# Fitting a helical minibinder to the sulfurtransferase Tum1

A lone tryptophan, accompanied by leucines, marked the binding site on Tum1, a probable 3-mercaptopyruvate sulfurtransferase from Schizosaccharomyces pombe. The site continued along a loop rich in glutamate.

Target sequence: MFSVGKKISFILPIKGVLQKLKDNAQKTVLLDATWYLPTDTKNGKKEYLESRLPGAQYFDIDEAKDHKNPLPHMLPPADEFASYVGKLGIDRNTNVIIYDRKGFFSSPRVFWTFKVFGHEHVFLFPNAFNAWKTEGLELETGEPRTPKPVVYEGAKLNKDLVASFDDIVKVIESPDAAGVHIVDARAHERFLGNVPESRPGLASGHIPTSINIPFTETTAAGITAPKPEEDLEKVFSSHGLTDKSVPIITSCGSGVTASVLFAALKECGFKDVRVYDESWSGYGKRANEDSSLLATGP

Starting minibinder, 81 residues: DLTEVEKYIIMAYWLFELAREYLEEGKYDRALQLVNIALKYAHRAHELSKKYGHTDLAEEAKRMIEEIEKLRQEIEDAMQS

The predicted pose of the binder on its target:
């Protein structure tokens, strides 16, 4: 529970989740957003079908996407987002509480997706499975329920939360005039250009003018939860991010871990944060063909 | 303590409603599984509320047990039809 004078957080500990269930059970949906890299042997949907938080629905990042775009995980059109979440029993007034099995990895991507389409009643539940087990609560197994579809009205893309390639180009062409920080969530060696990208056709390096904050600097116990806010403040300030009004664009490999930074920055009160949805999957192809788009090293 | 009792009451209600939804879908084995977990939580809430001297919560948990048992009977009846 919040005390007087504290901000309202969208990152919920288990007691906050229980309070949501108590207050609005009929208007609350738990979402399992577990996702793994394509090279991983694990599969999020398979794990969801084996066990889940009771009543949870599965949000498939690889299905809820722009199917006409060859890049991974690109945001779907607004009407397809609405149709997708409506089939999960989610309307505009539904409280959506999102978790993933790794703790705080893919769930921020889904959180960002809901925010992009104007869904305000959306929350993150980090470290969900460990917290659930610690409280002595059982998981649900067996065939999951089939929710009644509802109509989701009013999905509209909020451009203030999404950056395009053209937005990136404007920043790197006039960095002082733009006044925007581009923050790369990838591992440091990928940012430096010291290792090849896992997919062919992508340049090794980073967006000129960008700074590197590997997303794991913002998490605790590996990637199970975000760091406490005071520690997040220290992480960001150590990288020169102290003015909460300065616009920030986060990027990574494909937009998943850039959304971890998005959530961490918003928790710390940064006012203007966008995710570059294409991230390196799109940018790196262009930078491979045009060296003016590529930086390497510190 | 009081927070622990409330946890089990909240979860018993959540699972009770999920079991009702599974019953409506005709997924009787799942409904039965969930209603049995709901019953465990309601009994746990009842035990803890008595231990901690929370008479109002103990009475609430007792009423929940009765409602959950009624739903379990409805599920069992549906499995036989």
């Amino acid at each position: 529970m919040f005390s007087v004078g504290k901000k309202i957080s969208f990152i919920l500990p288990i007691k906050g989740v229980l309070q949501k269930l108590k207050d609005n059970a009929q208007k609350t949906v738990l979402l399992d957003a577990t996702w793994y890299l394509p090279t991983d042997t694990k599969n999020g949907k398979k794990e969801y079908l084996e066990s889940r938080l009771p009543g949870a629905q599965y949000f498939d990042i690889d299905e809820a996407k722009d199917h006409k775009n060859p890049l991974p995980h690109m945001l779907p059109p607004a009407d397809e987002f609405a149709s997708y979440v409506g089939k999960l029993g989610i309307d505009r007034n539904t409280n959506v509480i999102i978790y993933d099995r790794k703790g705080f990895f893919s769930s921020p991507r889904v959180f960002w997706t809901f925010k992009v389409f104007g869904h305000e009643h959306v929350f993150l539940f980090p470290n969900a499975f460990n917290a659930w087990k610690t409280e002595g609560l059982e998981l649900e197994t067996g065939e999951p329920r089939t929710p009644k579809p509802v109509v989701y009205e009013g999905a509209k893309l909020n451009k203030d939360l999404v950056a395009s390639f053209d937005d990136i180009v404007k920043v790197i062409e006039s960095p002082d005039a733009a006044g925007v920080h581009i923050v790369d969530a990838r591992a440091h060696e990928r940012f430096l250009g010291n290792v090849p990208e896992s997919r062919p056709g992508l340049a090794s390096g980073h967006i000129p003018t960008s700074i590197n904050i590997p997303f794991t600097e913002t998490t605790a116990a590996g990637i199970t939860a975000p760091k406490p806010e005071e520690d997040l403040e220290k992480v960001f300030s150590s990288h020169g991010l102290t003015d909460k009004s300065v616009p920030i664009i986060t990027s990574c490999g494909s937009g998943v871990t850039a959304s971890v930074l998005f959530a961490a920055l918003k928790e710390c009160g940064f006012k203007d944060v966008r995710v570059y949805d294409e991230s390196w999957s799109g940018y790196g192809k262009r930078a491979n063909e045009d060296s003016s788009l590529l930086a390497t090293g510190p | 303590d009081l927070t622990e009792v409330e946890k089990y009451i909240i979860m018993a209600y959540w699972l009770f409603e999920l079991a009702r939804e599974y019953l409506e879908e005709g997924k009787y084995d799942r409904a039965l599984q969930l209603v049995n977990i709901a019953l465990k939580y309601a009994h746990r809430a009842h035990e803890l509320s008595k231990k901690y001297g929370h008479t109002d919560l103990a009475e609430e948990a007792k009423r929940m047990i009765e409602e959950i048992e009624k739903l379990r009977q409805e599920i069992e009846d549906a499995m036989q039809s």

All structures and outcomes described here came from computation, not from experiment.

At the start, the binder's first helix laid M11 against target L18, W132 and L137, while its second helix followed the target loop from L137 to E143. Each candidate was made from, and compared with, the incumbent, the best design so far.

## K7R + I37L

This candidate was expected to be a far weaker binder and was set aside. In the first helix, K7 had touched target L18, E135 and L137, forming a salt bridge with E135 and a hydrogen bond to its backbone. Arginine kept the salt bridge but lost the backbone bond and the L137 contact, perhaps because its broader tip fitted poorly. Binder position 37 still met target E138, although its share in the outcome was not isolated.

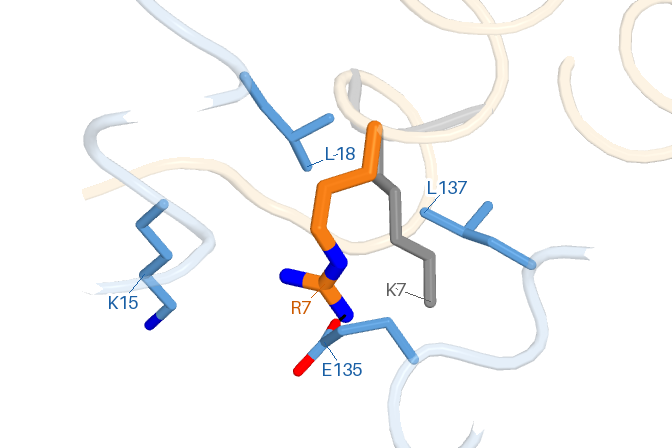
K7R beside target K15, L18, E135 and L137, with the old side chain gray, the new one orange and target residues blue. Each close-up shows one of several predicted models, with close polar atoms joined by dashes; the discussion ignores those that don't recur across predictions.

## L15F + I37L

Predicted binding was essentially unchanged, so the incumbent stayed. Phenylalanine in the first helix rested on target P54 as leucine had, suggesting room for a larger hydrophobic group. Binder L37 only grazed target E138. Elsewhere, binder R30 gained a salt bridge with target E140, while binder M11 lost touch with target L18.

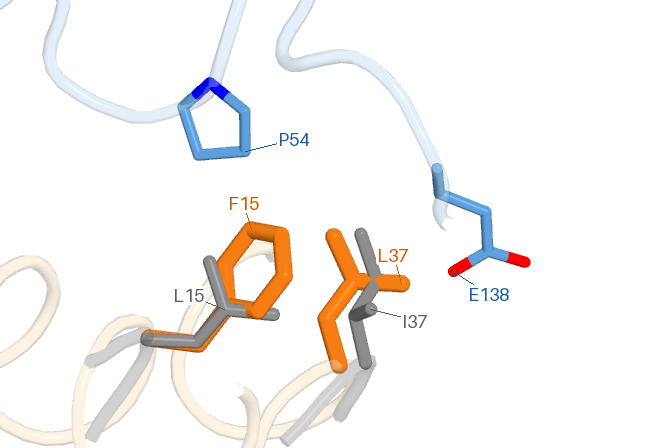
L15F + I37L with target P54 and E138.

## I37L + Y41W

The pair was predicted to destabilize the complex greatly and was dropped. In the second helix, Y41 had leaned on target L137 and hydrogen-bonded to the backbone of E138. The bulkier indole may not have fitted there, but the candidate could not be placed reliably enough to tell.

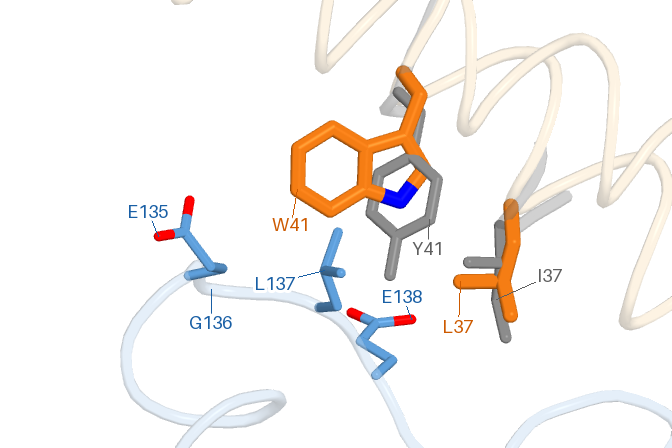
Y41W + I37L near target E135, G136, L137 and E138.

## I37L + Y41F

By the model, this candidate was about as likely to bind as the incumbent, which was retained. The binder adopted a different pose, in which neither new residue held a steady target contact. Phenylalanine lacks the hydroxyl for bonding to the target E138 backbone, so tyrosine may have helped specify the original pose without being essential to predicted binding.

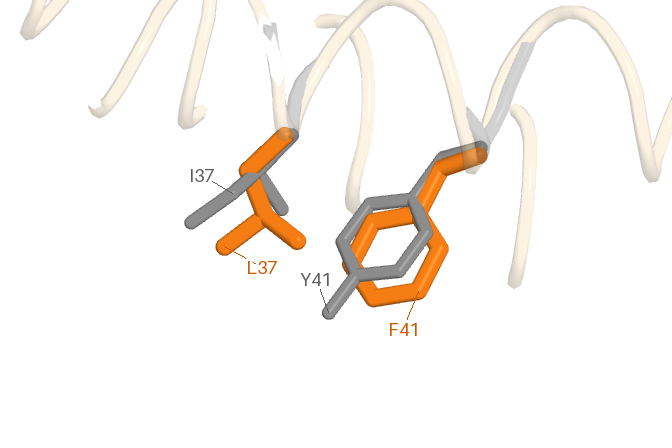
Y41F + I37L, with the old binder laid onto the new pose and no target residue close enough to draw.

## E17Y + Q33E + M64L

Together these substitutions were predicted to boost binding, and the candidate became the incumbent. In the first helix, E17 had lacked a steady partner, whereas tyrosine lay against target Q26. Binder position 33 only brushed target T141 before and after, and position 64, in the third helix, stayed out of the interface. The added aromatic surface was a plausible cause, but no substitution was tested alone.

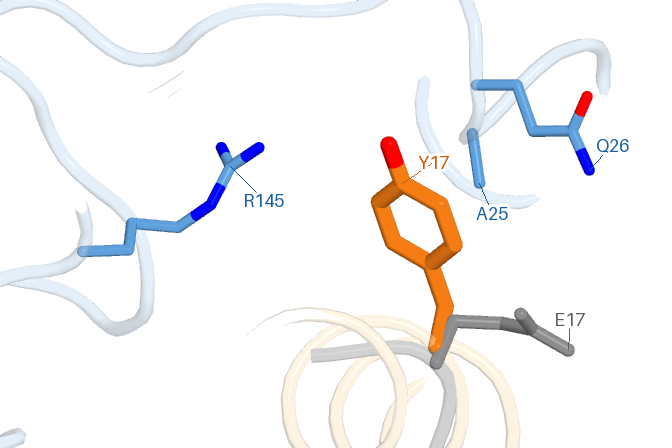
E17Y near target A25, Q26 and R145.

## R72L

The predicted stability of the complex hardly moved, and the incumbent stood. Neither arginine nor leucine at this third-helix position engaged the target. Elsewhere, binder R30 gained a hydrogen bond to the target E143 backbone, and binder E21 lost its salt bridge with target R145.

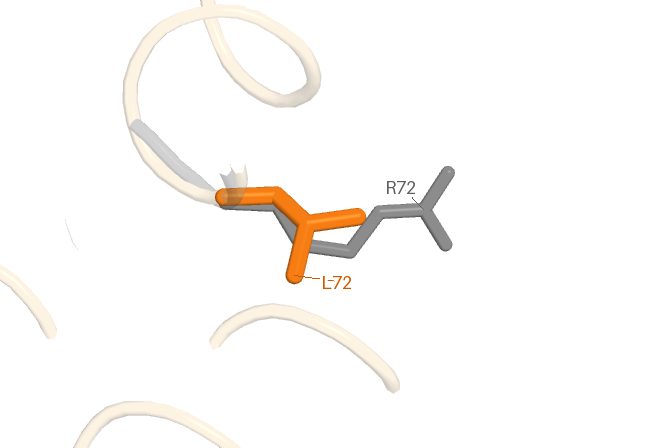
R72L, with no target residue near enough to be shown.

## R30S

This candidate was expected to be neither a stronger nor a weaker binder and was not adopted. In the second helix, R30 had covered target G142 and E143 and bonded to the backbone of T141. Serine bonded to the target E143 backbone instead. Apparently a small polar side chain could also serve this exposed stretch of main chain.

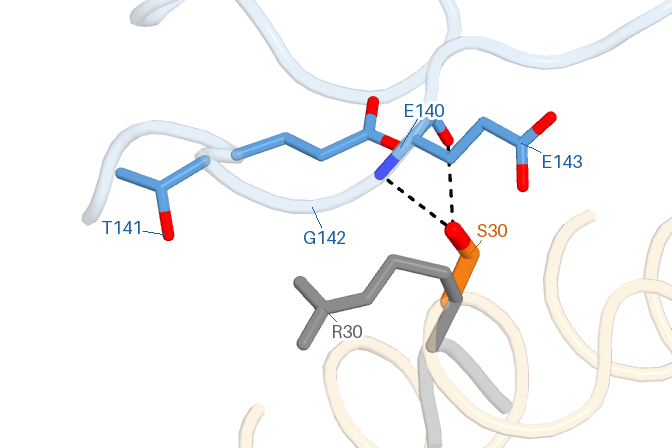
R30S alongside target E140, T141, G142 and E143.

## Y17L

Leucine was predicted to stabilize the complex slightly and was carried forward. The tyrosine's contact with target Q26 disappeared, and leucine made no steady replacement. The contacts did not explain the gain, but an aromatic ring was evidently unnecessary here.

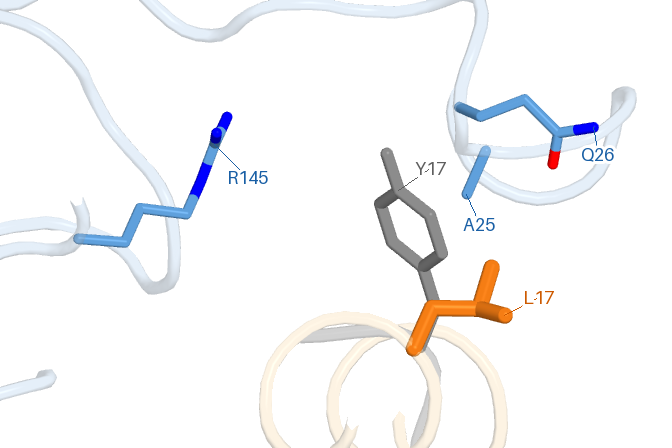
Y17L with target A25, Q26 and R145.

## I10T + W14Y + L15A + Y22H + I37N

The model made this candidate far less likely to bind, and it was discarded. In the incumbent, I10 had met target L18, L21 and K22, binder W14 and L15 had engaged target P54, binder Y22 had bonded to target E140 and the nearby backbone, and binder I37 had touched target E138. With smaller or more polar replacements, no dependable pose emerged. Lost hydrophobic surface and hydrogen bonds probably contributed, but no single substitution could be blamed.

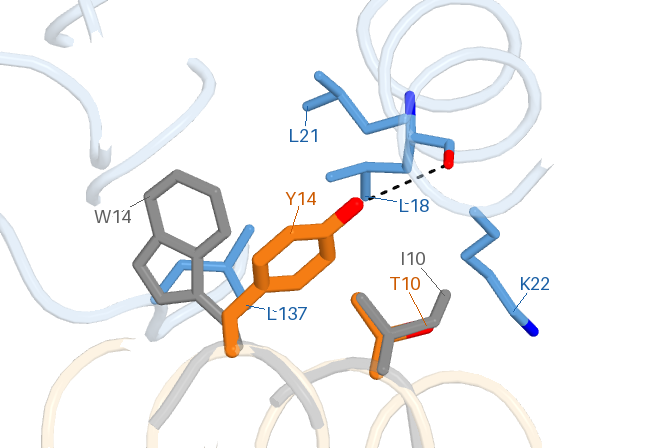
W14Y + I10T near target L18, L21, K22 and L137, with the old binder laid onto the new pose.

## D1E + K7H + I10W + L18V

These changes were predicted to diminish binding sharply, leaving the incumbent in place. Binder D1 had made no steady contact, but K7 had paired with target E135, I10 had nestled against the target helix bearing L21, and the binder's L18 had touched target P54, G55 and R145. The candidate's placement was uncertain. Mostly neutral histidine, bulky tryptophan and shorter valine could each have disturbed the fit.

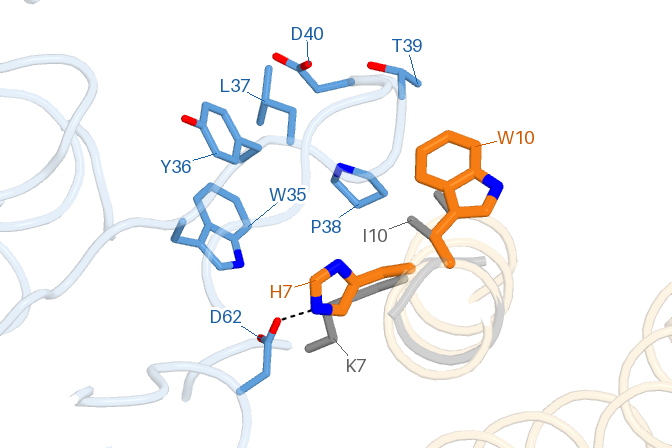
K7H + I10W, with the old binder laid onto the new pose, near target W35, Y36, L37, P38, T39, D40 and D62.

## L15I + L34M + V35I + I37L + R72L

This candidate was expected to be a slightly stronger binder and replaced the incumbent. In the second helix, L34 had scarcely reached target E140, whereas the longer, flexible methionine settled against it. Binder I15 and L37 preserved contacts with target P54 and E138, respectively, and binder positions 35 and 72 remained outside the interface. Methionine's reach may have helped, though the gain belonged to the whole set.

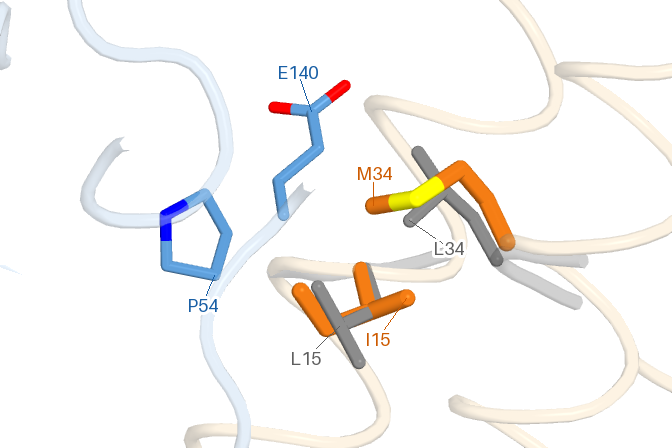
L15I + L34M beside target P54 and E140.

## Y13L

The modelled likelihood of binding stayed about level, so tyrosine was kept. From the first helix, Y13 had touched target A25, while leucine found no lasting partner. That contact seemed dispensable, or was offset by new ones from binder L2 and K7 to target K15 and L137, respectively.

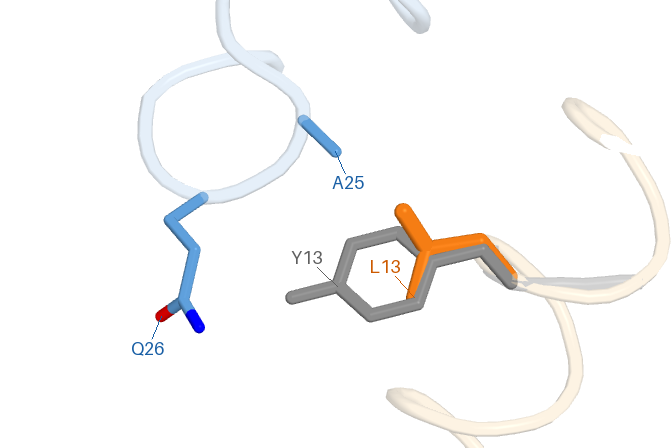
Y13L near target A25 and Q26.

## W14L

This single substitution was predicted to destabilize the complex severely and was rejected. In the first helix, W14 had lain against target L21 and A25 while hydrogen-bonding to the backbone of P54. Leucine, whose side chain cannot donate such a bond, retained only the L21 contact. Binder I10 also lost target L18 and L21, and binder E6 lost its salt bridge with target K22, suggesting that the indole helped seat the helix.

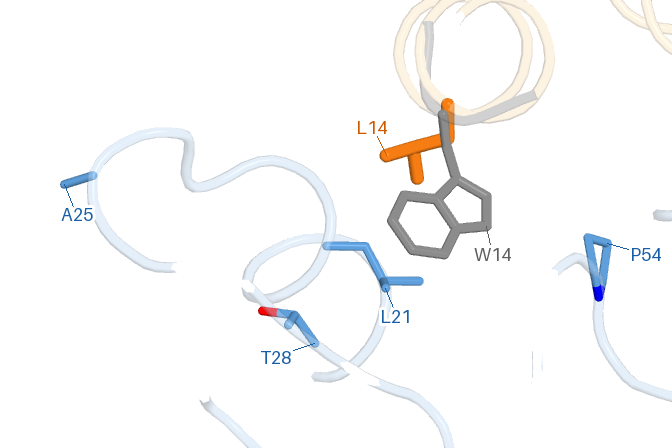
W14L among target L21, A25, T28 and P54.

## E25N

A slight boost to binding was predicted, and the substitution was kept. At the end of the first helix, asparagine preserved glutamate's hydrogen bond to the target T146 backbone but no longer pressed against that residue. Binder K27 also lost hydrogen bonds to target P144 and T146, so the contacts offered no clear reason for the improvement.

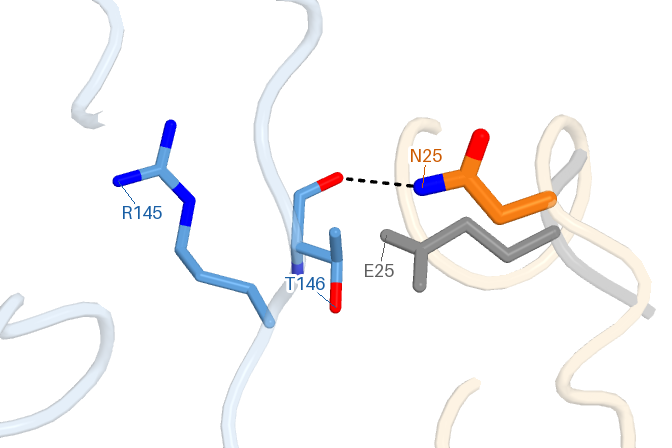
E25N next to target R145 and T146.

## The final design

The E25N candidate was the best overall. It carried L15I + E17L + E25N + Q33E + L34M + V35I + I37L + M64L + R72L, had a confidently modelled interface, and was expected to be a far stronger binder than the starting design.

Final sequence: DLTEVEKYIIMAYWIFLLAREYLENGKYDRALEMINLALKYAHRAHELSKKYGHTDLAEEAKRLIEEIEKLLQEIEDAMQS

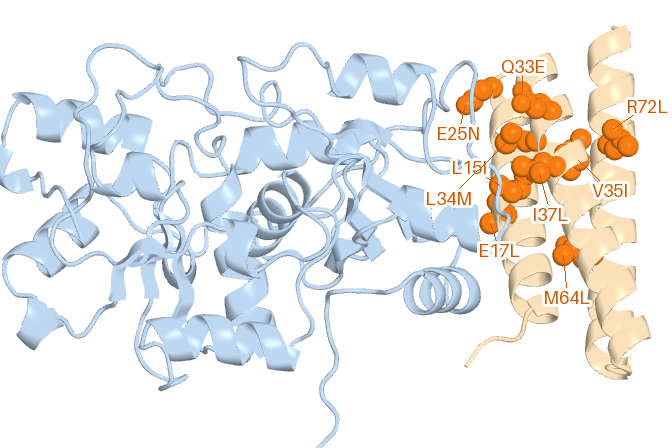
The final complex, with the target pale blue, the binder pale orange and side chains that differ from the start as orange spheres.

## What the predictions favored

The clearest preference was for tryptophan at binder position 14, combining a broad surface against target L21 and A25 with a hydrogen bond to the P54 backbone. The favored designs surrounded it with hydrophobic side chains at positions 10, 11, 15 and 18. They also kept lysine at 7 for target E135, and tyrosines at 22 and 41 for the glutamate-rich loop, although these positions were changed only in combinations.

Leucine at binder position 17 and asparagine at 25 brought small predicted gains, as did the set containing methionine at 34, while positions 13, 30 and 72 tolerated the replacements tried. The predictions argued against leucine at 14, against making the contact face smaller and more polar all at once, and against the combinations that put arginine or histidine at 7 or tryptophan at 10 or 41.